Our target is a phage gp6-like head-tail connector protein, or possibly one domain of it. The site is a mostly helical surface, where hydrophobic and aromatic side chains lie among acidic ones.

Here is the target sequence: MKRTKSMIYKETSKSIDLFLYATSDDDLYRRMITPIIENLRKKAIKGAYDKEKAVDAYYYIATEASKNYNKDFGYSFSVSDRFSAAVDMEEYYREDEVFL

And here is the nanobody we start from: QVQLVESGGGLVQAGASLRLSCAASGSTFNSKNVIMGWYRQAPGKQRELVAAIRSRKDRTNYADSVKGRFTISRDRAKNMVYLQMNSLKPEDTAVYYCNFLQLKGGKPNNSWGQGTQVTVSS

Predicted complex (target, then binder):
Amino acid sequence: MKRTKSMIYKETSKSIDLFLYATSDDDLYRRMITPIIENLRKKAIKGAYDKEKAVDAYYYIATEASKNYNKDFGYSFSVSDRFSAAVDMEEYYREDEVFL
Amino acid sequence: QVQLVESGGGLVQAGASLRLSCAASGSTFNSKNVIMGWYRQAPGKQRELVAAIRSRKDRTNYADSVKGRFTISRDRAKNMVYLQMNSLKPEDTAVYYCNFLQLKGGKPNNSWGQGTQVTVSS
């Protein structure tokens, strides 16, 4: 993923709301999050876990969640909020007791 | 599965304070990766996140509209989360919901309370 200047971590109520929305969505979890977690787990086992690339993968998920949120609620999240949610997702799933 | 029960809502005058409580029961709270929050929803409005607290280091975050007036806290021993609401305004009128997100075994466990009404008259 190409990083822009807007991709700076800043925890806000909006970024946390998106994070909670994305991680609570059953369809998104089954379709997109589970395959990403499985791939990242394999990389971690091989000592090849790249946090920046992991955040990039979660950024695409946060962007998809933002589109769904917009359909439900009419709000569009900024690049900064989506990036911040992705950073939070990376930490959240990497720190799951069953990740490794 | 975690069950959440909110309490502490009511009708108050502008400028007053209220303390909301959220009692959590059920499965274990001992996960490192627990986030608890308060949302609110006024009639005809979109729900919004008011405050959140993460289990790691008790990090807190607030909506801009409540910063400096509201404080989220937790009591780990009692499995309680609190929202201290000071300097209440009519625009704070809403149903307040407690939310709990816990990662266990890969899939997040997301739980919501049934809500408690807060009404602030001018």

We number residues sequentially along each chain, without an antibody numbering scheme. At the outset, the nanobody's CDR2 faces the target's acidic E11, D88, E91 and E95. CDR1 and CDR3 cover the target's F19, L20 and Y92, with CDR3 extending to Y29 and D96, while framework residues meet D17 and F73.

Every structure and outcome here is a model's prediction, untested by experiment. Each design makes one mutation in the nanobody and is compared with the best design so far.

## Design 1: N33W

We begin in CDR1 with N33W, which is expected to be a far weaker binder. The asparagine rests against the target's Y92 and hydrogen-bonds to its backbone. With tryptophan, the model cannot place the nanobody reliably, perhaps because the large ring does not fit where the small amide does. We keep N33.

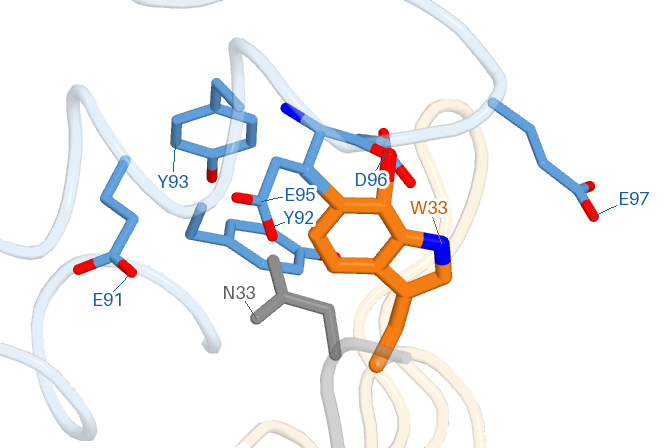
N33W near the target's Y92 and E95, with the old side chain in gray, the new one in orange and target residues in blue. These views use one predicted model apiece and draw its polar contacts as dashes; the text goes by what most predictions agree on, which may be fewer bonds.

## Design 2: G106R

G106R, in CDR3, is also expected to bind far more weakly. The glycine's backbone hydrogen-bonds to the target's Y29 and D96, whereas the mutant yields no trustworthy complex. Such a close approach may depend on glycine's flexibility and lack of a side chain, so G106 stays.

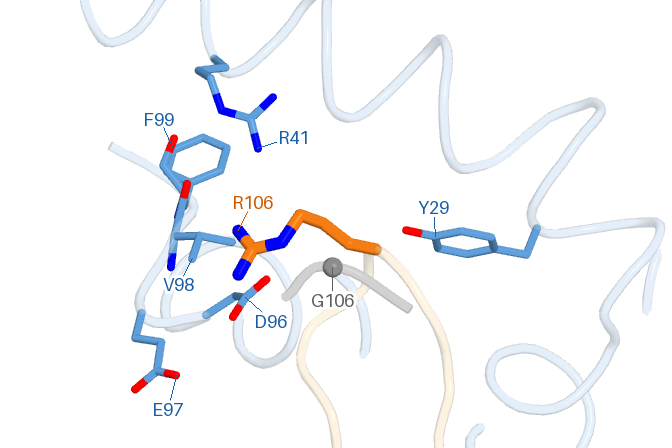
G106R laid onto the earlier design's pose, near the target's Y29, D96 and E97.

## Design 3: N61S

With N61S, in CDR2, we expect essentially unchanged binding. Asparagine hydrogen-bonds to the target's backbone at E11 and S13 and lies against E11, T12 and I16. Serine keeps only a hydrogen bond to E11, so a smaller polar residue apparently suffices. With nothing gained, we retain asparagine.

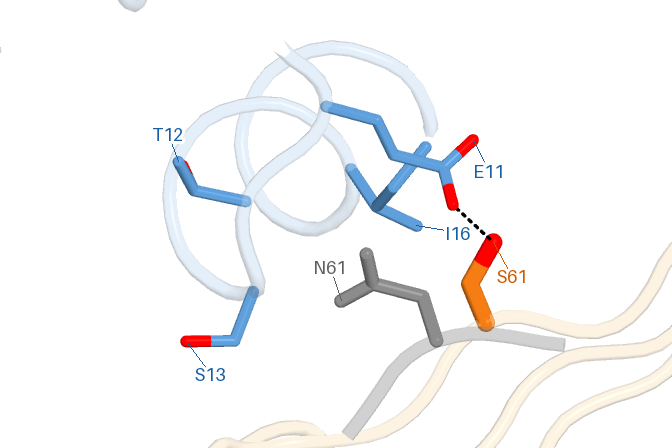
N61S beside the target's E11, T12, S13 and I16.

## Design 4: R54Y

Next is R54Y, also in CDR2, and the prediction is a much weaker binder. The arginine forms salt bridges with the target's E11, D88 and E91. Tyrosine has no positive charge to offer this acidic cluster, which plausibly explains why the model finds no convincing way to dock it. R54 remains.

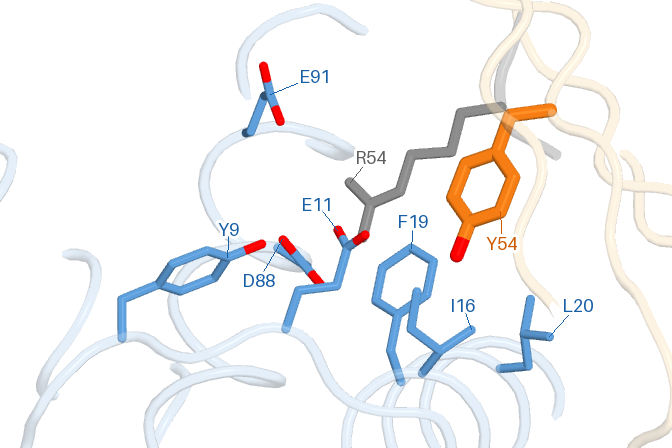
R54Y among the target's E11, D88 and E91.

## Design 5: L101R

L101R, in CDR3, is expected to weaken binding severely. Leucine nestles against the target's L20 and Y92, but with arginine the binding mode becomes uncertain. Burying a charge on a hydrophobic patch is costly, even on a target with many acidic residues, and that is the likely problem. We discard it.

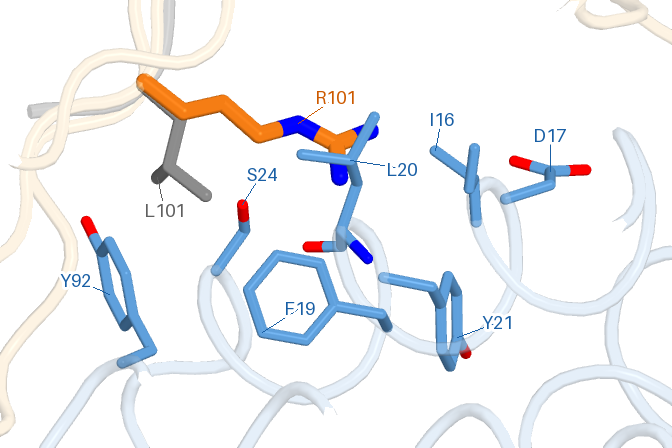
L101R laid onto the earlier design's pose, near the target's F19, L20 and Y92.

## Design 6: N109Y

N109Y, further along CDR3, is expected to be a stronger binder. Neither residue makes lasting contact with the target. Elsewhere, the nanobody's N33 gains a backbone hydrogen bond to the target's Y92, while its K107 loses one to Y29. These contacts do not explain the gain, though tyrosine might influence the loop's shape. This becomes the best design so far, and we carry Y109 forward.

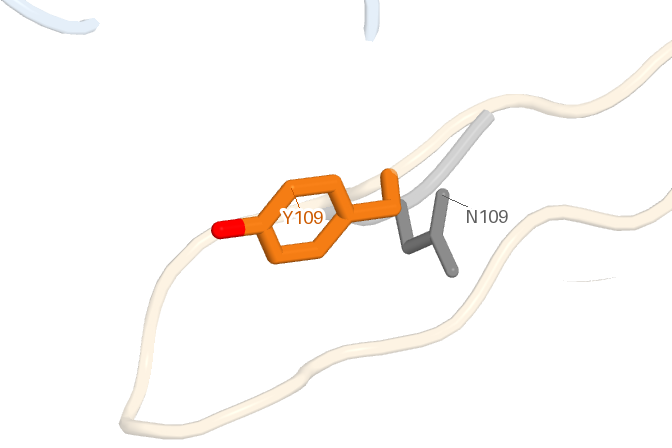
N109Y, with no target residue close enough to be drawn.

## Design 7: R54W

Back in CDR2, R54W gives what is expected to be a far weaker binder. Arginine's salt bridges to the target's E11, D88 and E91 cannot be made by tryptophan, and again no reliable complex emerges. Both aromatic replacements suggest that this spot needs positive charge, although their bulk could also matter. We keep R54.

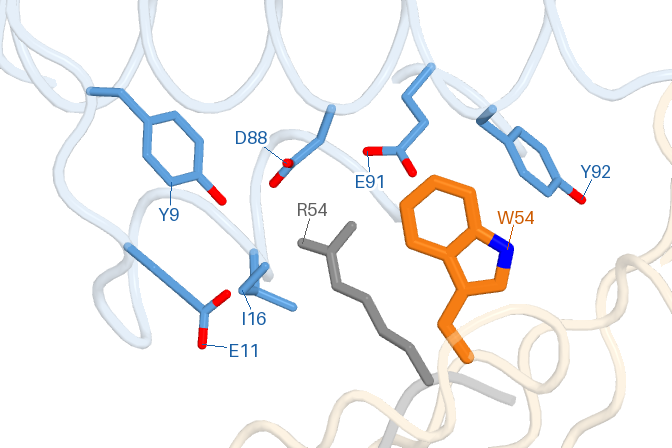
R54W facing the target's E11, D88, E91 and Y92.

## Design 8: K107R

For K107R, in CDR3, we expect weaker binding. Both side chains lie against the target's Y29, and arginine adds a salt bridge to D26. However, the nanobody's Y39 loses its hydrogen bond to the target's D17, and its L101 loses contact with L20. The new salt bridge may come at the price of a poorer fit elsewhere, so lysine stays.

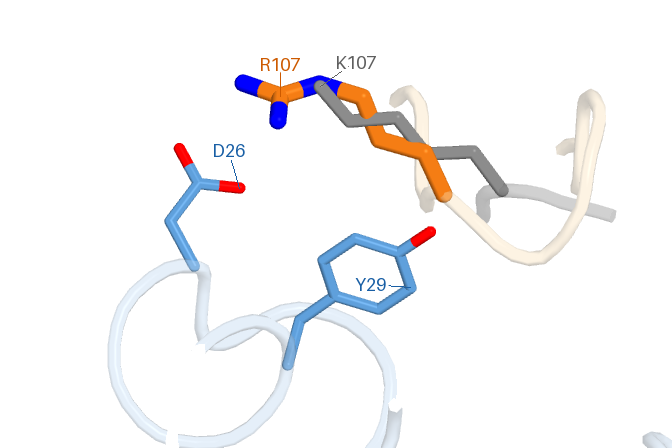
K107R next to the target's D26 and Y29.

## Design 9: N110H

The design with N110H, in CDR3, is likewise expected to be a weaker binder. Asparagine touches and hydrogen-bonds to the target's S24. Histidine reaches further, contacting L20 and S24 and hydrogen-bonding to T23 and the backbone of L20. Meanwhile, the nanobody's N33 loses its backbone hydrogen bond to Y92. The larger ring may nudge the interface out of position, and we leave it behind.

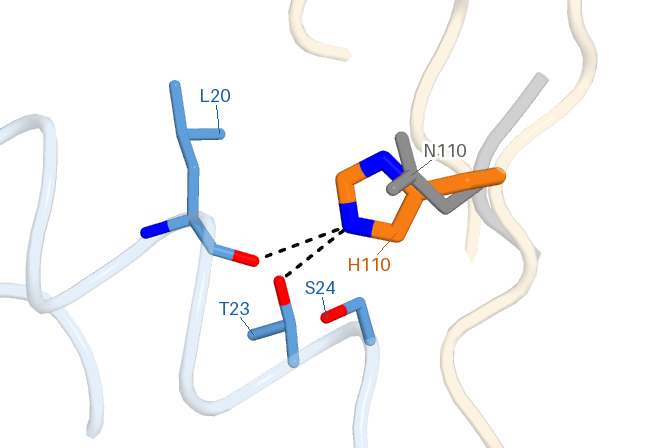
N110H beside the target's L20, T23 and S24.

## Design 10: R56K

R56K, in CDR2, is expected to strengthen binding. Arginine rests on the target's E95 and forms a salt bridge with it. Lysine does the same and also pairs with E91, while the nanobody's R54 lets go of E91 and its R59 lets go of D88. Lysine may allow a better arrangement of charges over this acidic surface. The best design so far now carries K56 and Y109.

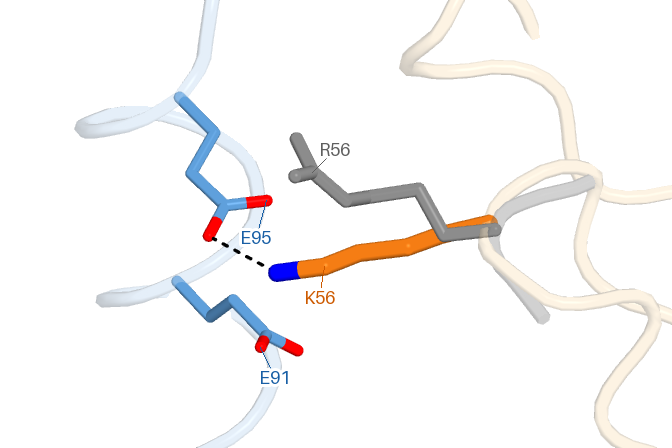
R56K with the target's E91 and E95.

## Design 11: K56L

At the same position, K56L is expected to be a much weaker binder. Leucine still leans on the target's E95, but the salt bridges to E91 and E95 are gone. The nanobody's R54 regains E91, apparently without making up the loss. This points to charge as the important feature at position 56, and we keep lysine.

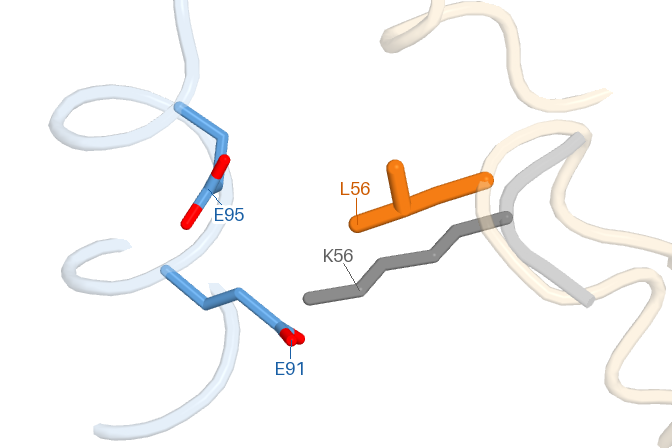
K56L with the target's E91 and E95.

## Design 12: N61Y

With N61Y, predicted binding falls sharply. Tyrosine touches the target's E11 and I16 but gives up asparagine's hydrogen bonds to the backbone of E11 and S13. The framework's Y39 also loses its hold on the target's D17 and L20. Since serine is tolerated here, the ring's size is the likely trouble. N61 stays.

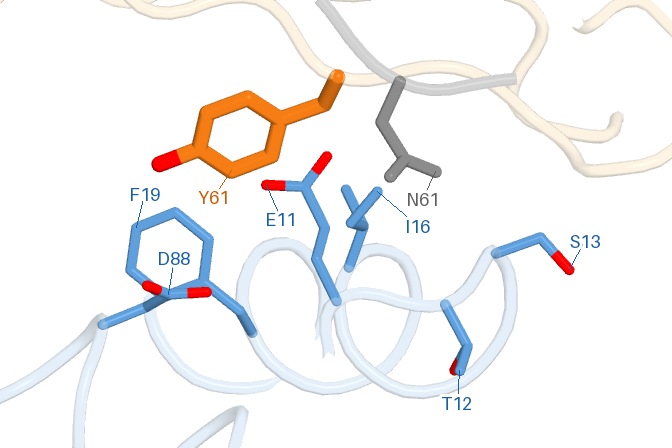
N61Y near the target's E11, T12, S13 and I16.

## Design 13: N61H

N61H, too, is expected to be a far weaker binder. Much like asparagine, histidine hydrogen-bonds to the target's E11 and the backbone of S13, and lies against T12 and I16. But the framework's Y39 again loses its bond to D17, and its L49 loses contact with S13 and D17. A ring here seems to disturb the neighboring framework contacts even when it can hydrogen-bond. We keep asparagine.

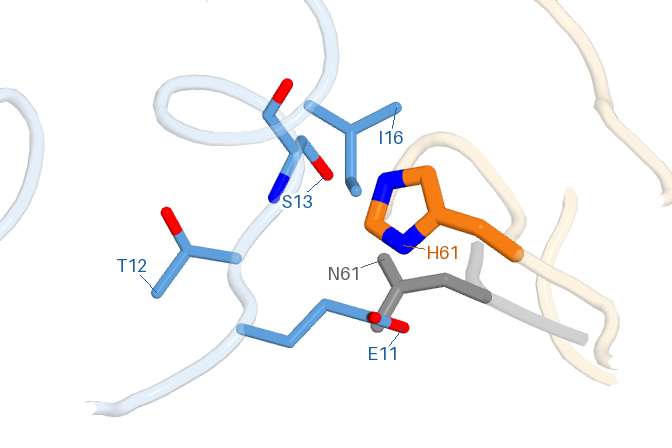
N61H near the target's E11, T12, S13 and I16.

## Design 14: R59T

We expect a weaker binder from R59T, in CDR2. In the best design so far, this arginine forms salt bridges with the target's E11 and E91. Threonine is short and neutral, and only grazes E11. Losing that charge pairing probably accounts for the decline, so R59 is retained.

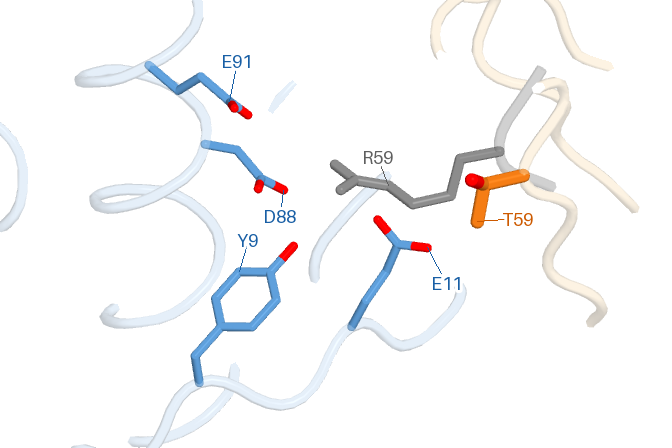
R59T facing the target's E11, D88 and E91.

## Design 15: L103N

L103N, in CDR3, is expected to bind more weakly. Leucine sits against the target's Y92, Y93 and D96. Asparagine stays near the tyrosines and adds a hydrogen bond to the backbone of T23, but loses D96, and the framework's Y39 loses D17 and L20. A polar amide is probably a poorer partner for these aromatic rings. We stay with leucine.

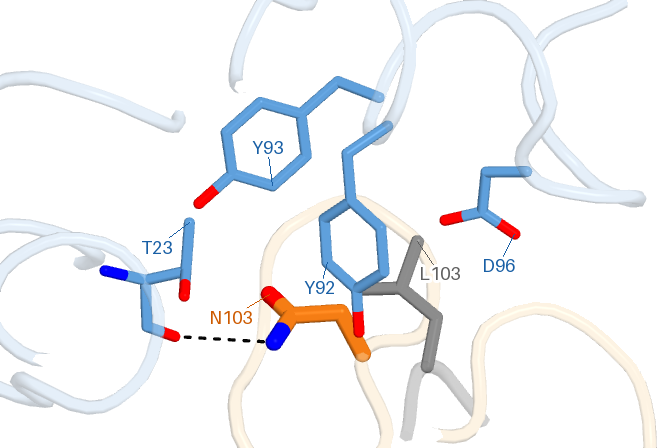
L103N among the target's T23, Y92, Y93 and D96.

## Design 16: G105V

For G105V, in CDR3, the expectation is a much weaker binder. Glycine only brushes the target's V98, yet with valine the model cannot settle on a dependable complex. That faint contact explains little. More likely, the loop needs a backbone shape that branched valine adopts poorly. G105 remains.

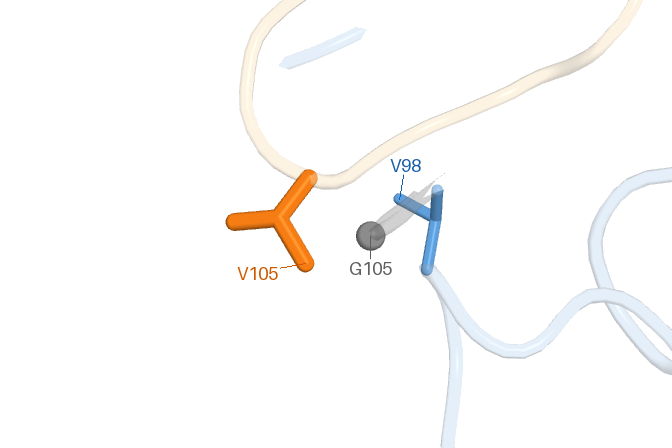
G105V near the target's V98.

## Design 17: L101F

The CDR3 mutation L101F is expected to give a stronger binder. Leucine here contacts the target's F19, L20 and Y92, while phenylalanine covers F19, L20 and T23. The nanobody's G105 gains backbone hydrogen bonds to D96 and E97, and its R54 gains a hydrogen bond to Y92, although I35 and Y39 lose contact with L20. The broad, uncharged ring may fill this hydrophobic patch better and help seat the loop. F101 joins K56 and Y109 in the best design so far.

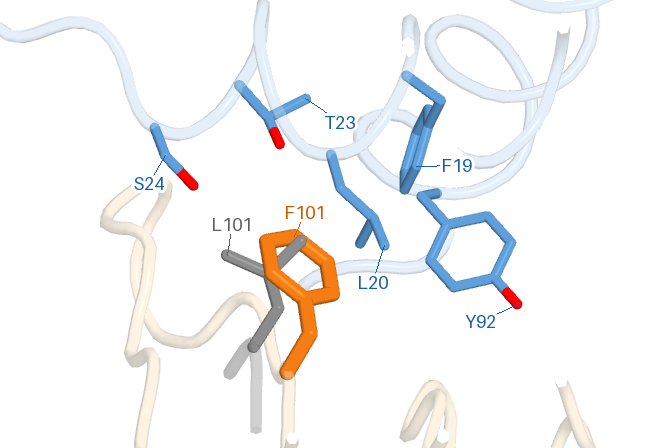
L101F against the target's F19, L20, T23 and Y92.

## Design 18: L103I

L103I leaves expected binding about where it is. Leucine now contacts the target's Y92 and Y93, whereas isoleucine contacts F19, Y93 and D96. Considered alongside asparagine, this suggests that hydrophobic character matters more here than exact shape. Without a clear gain, we keep leucine.

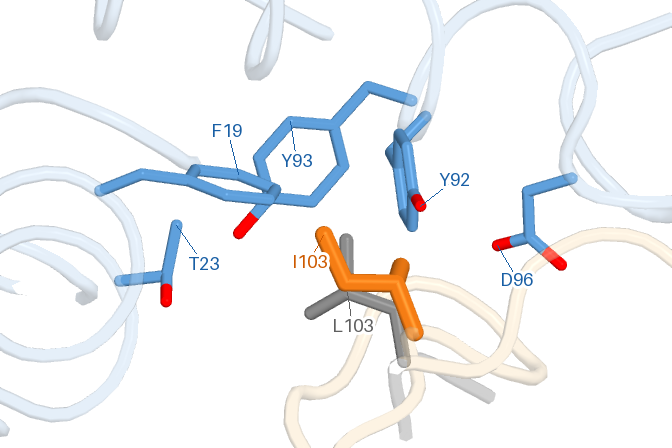
L103I among the target's F19, Y92, Y93 and D96.

## Design 19: N110G

With N110G, we expect a binder of similar strength. Asparagine's hydrogen bond to the target's S24 disappears, and glycine makes no persistent contact, while the nanobody's N33 picks up a hydrogen bond to E95. The bond to S24 appears dispensable, and this position seems to accept shrinking more readily than histidine's added bulk. We retain N110.

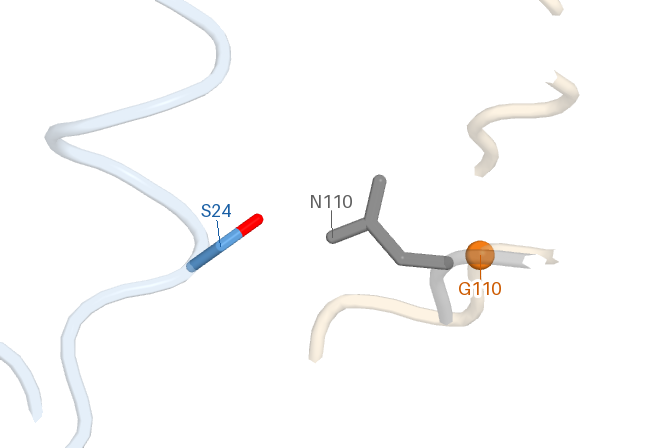
N110G beside the target's S24.

## The resulting nanobody

The best design overall is design 17, which combines R56K, L101F and N109Y. It is expected to be a far stronger binder than the starting nanobody, and the model is confident in its interface.

Here is its sequence: QVQLVESGGGLVQAGASLRLSCAASGSTFNSKNVIMGWYRQAPGKQRELVAAIRSKKDRTNYADSVKGRFTISRDRAKNMVYLQMNSLKPEDTAVYYCNFFQLKGGKPYNSWGQGTQVTVSS

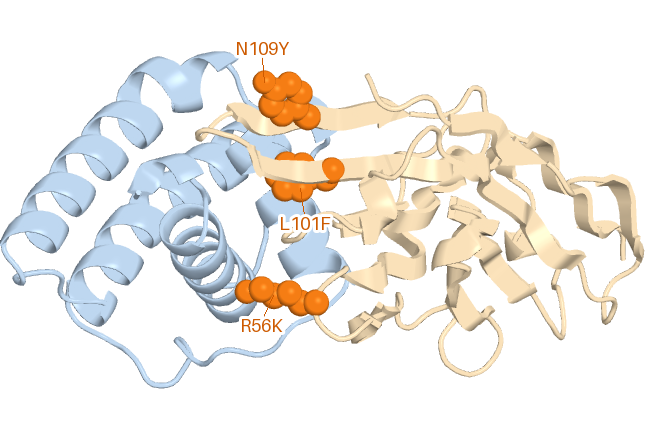
The whole final complex, with the target in pale blue, the nanobody in pale orange and the side chains changed by R56K, L101F and N109Y as orange spheres.

So what does this target want from a binder? The predictions favor positive charge in CDR2, with the nanobody's R54, K56 and R59 facing the target's E11, D88, E91 and E95. In CDR3, they favor hydrophobic side chains: phenylalanine at 101 over the target's F19, L20 and T23, and leucine or isoleucine at 103 beside Y93. They also prefer lysine to arginine at 107 and tyrosine to asparagine at 109, though the latter has no direct contact to explain it.

Elsewhere, the predictions favor staying small, with asparagine at 33, asparagine or serine at 61, glycine at 105 and 106, and asparagine or glycine at 110. They argue against neutralizing the CDR2 charges, putting arginine at 101 or asparagine at 103, and adding bulk at the small positions. Extra local contacts are not enough by themselves: several designs with weaker predicted binding also lose the hydrogen bond between the framework's Y39 and the target's D17, so the fit of the whole interface appears worth protecting.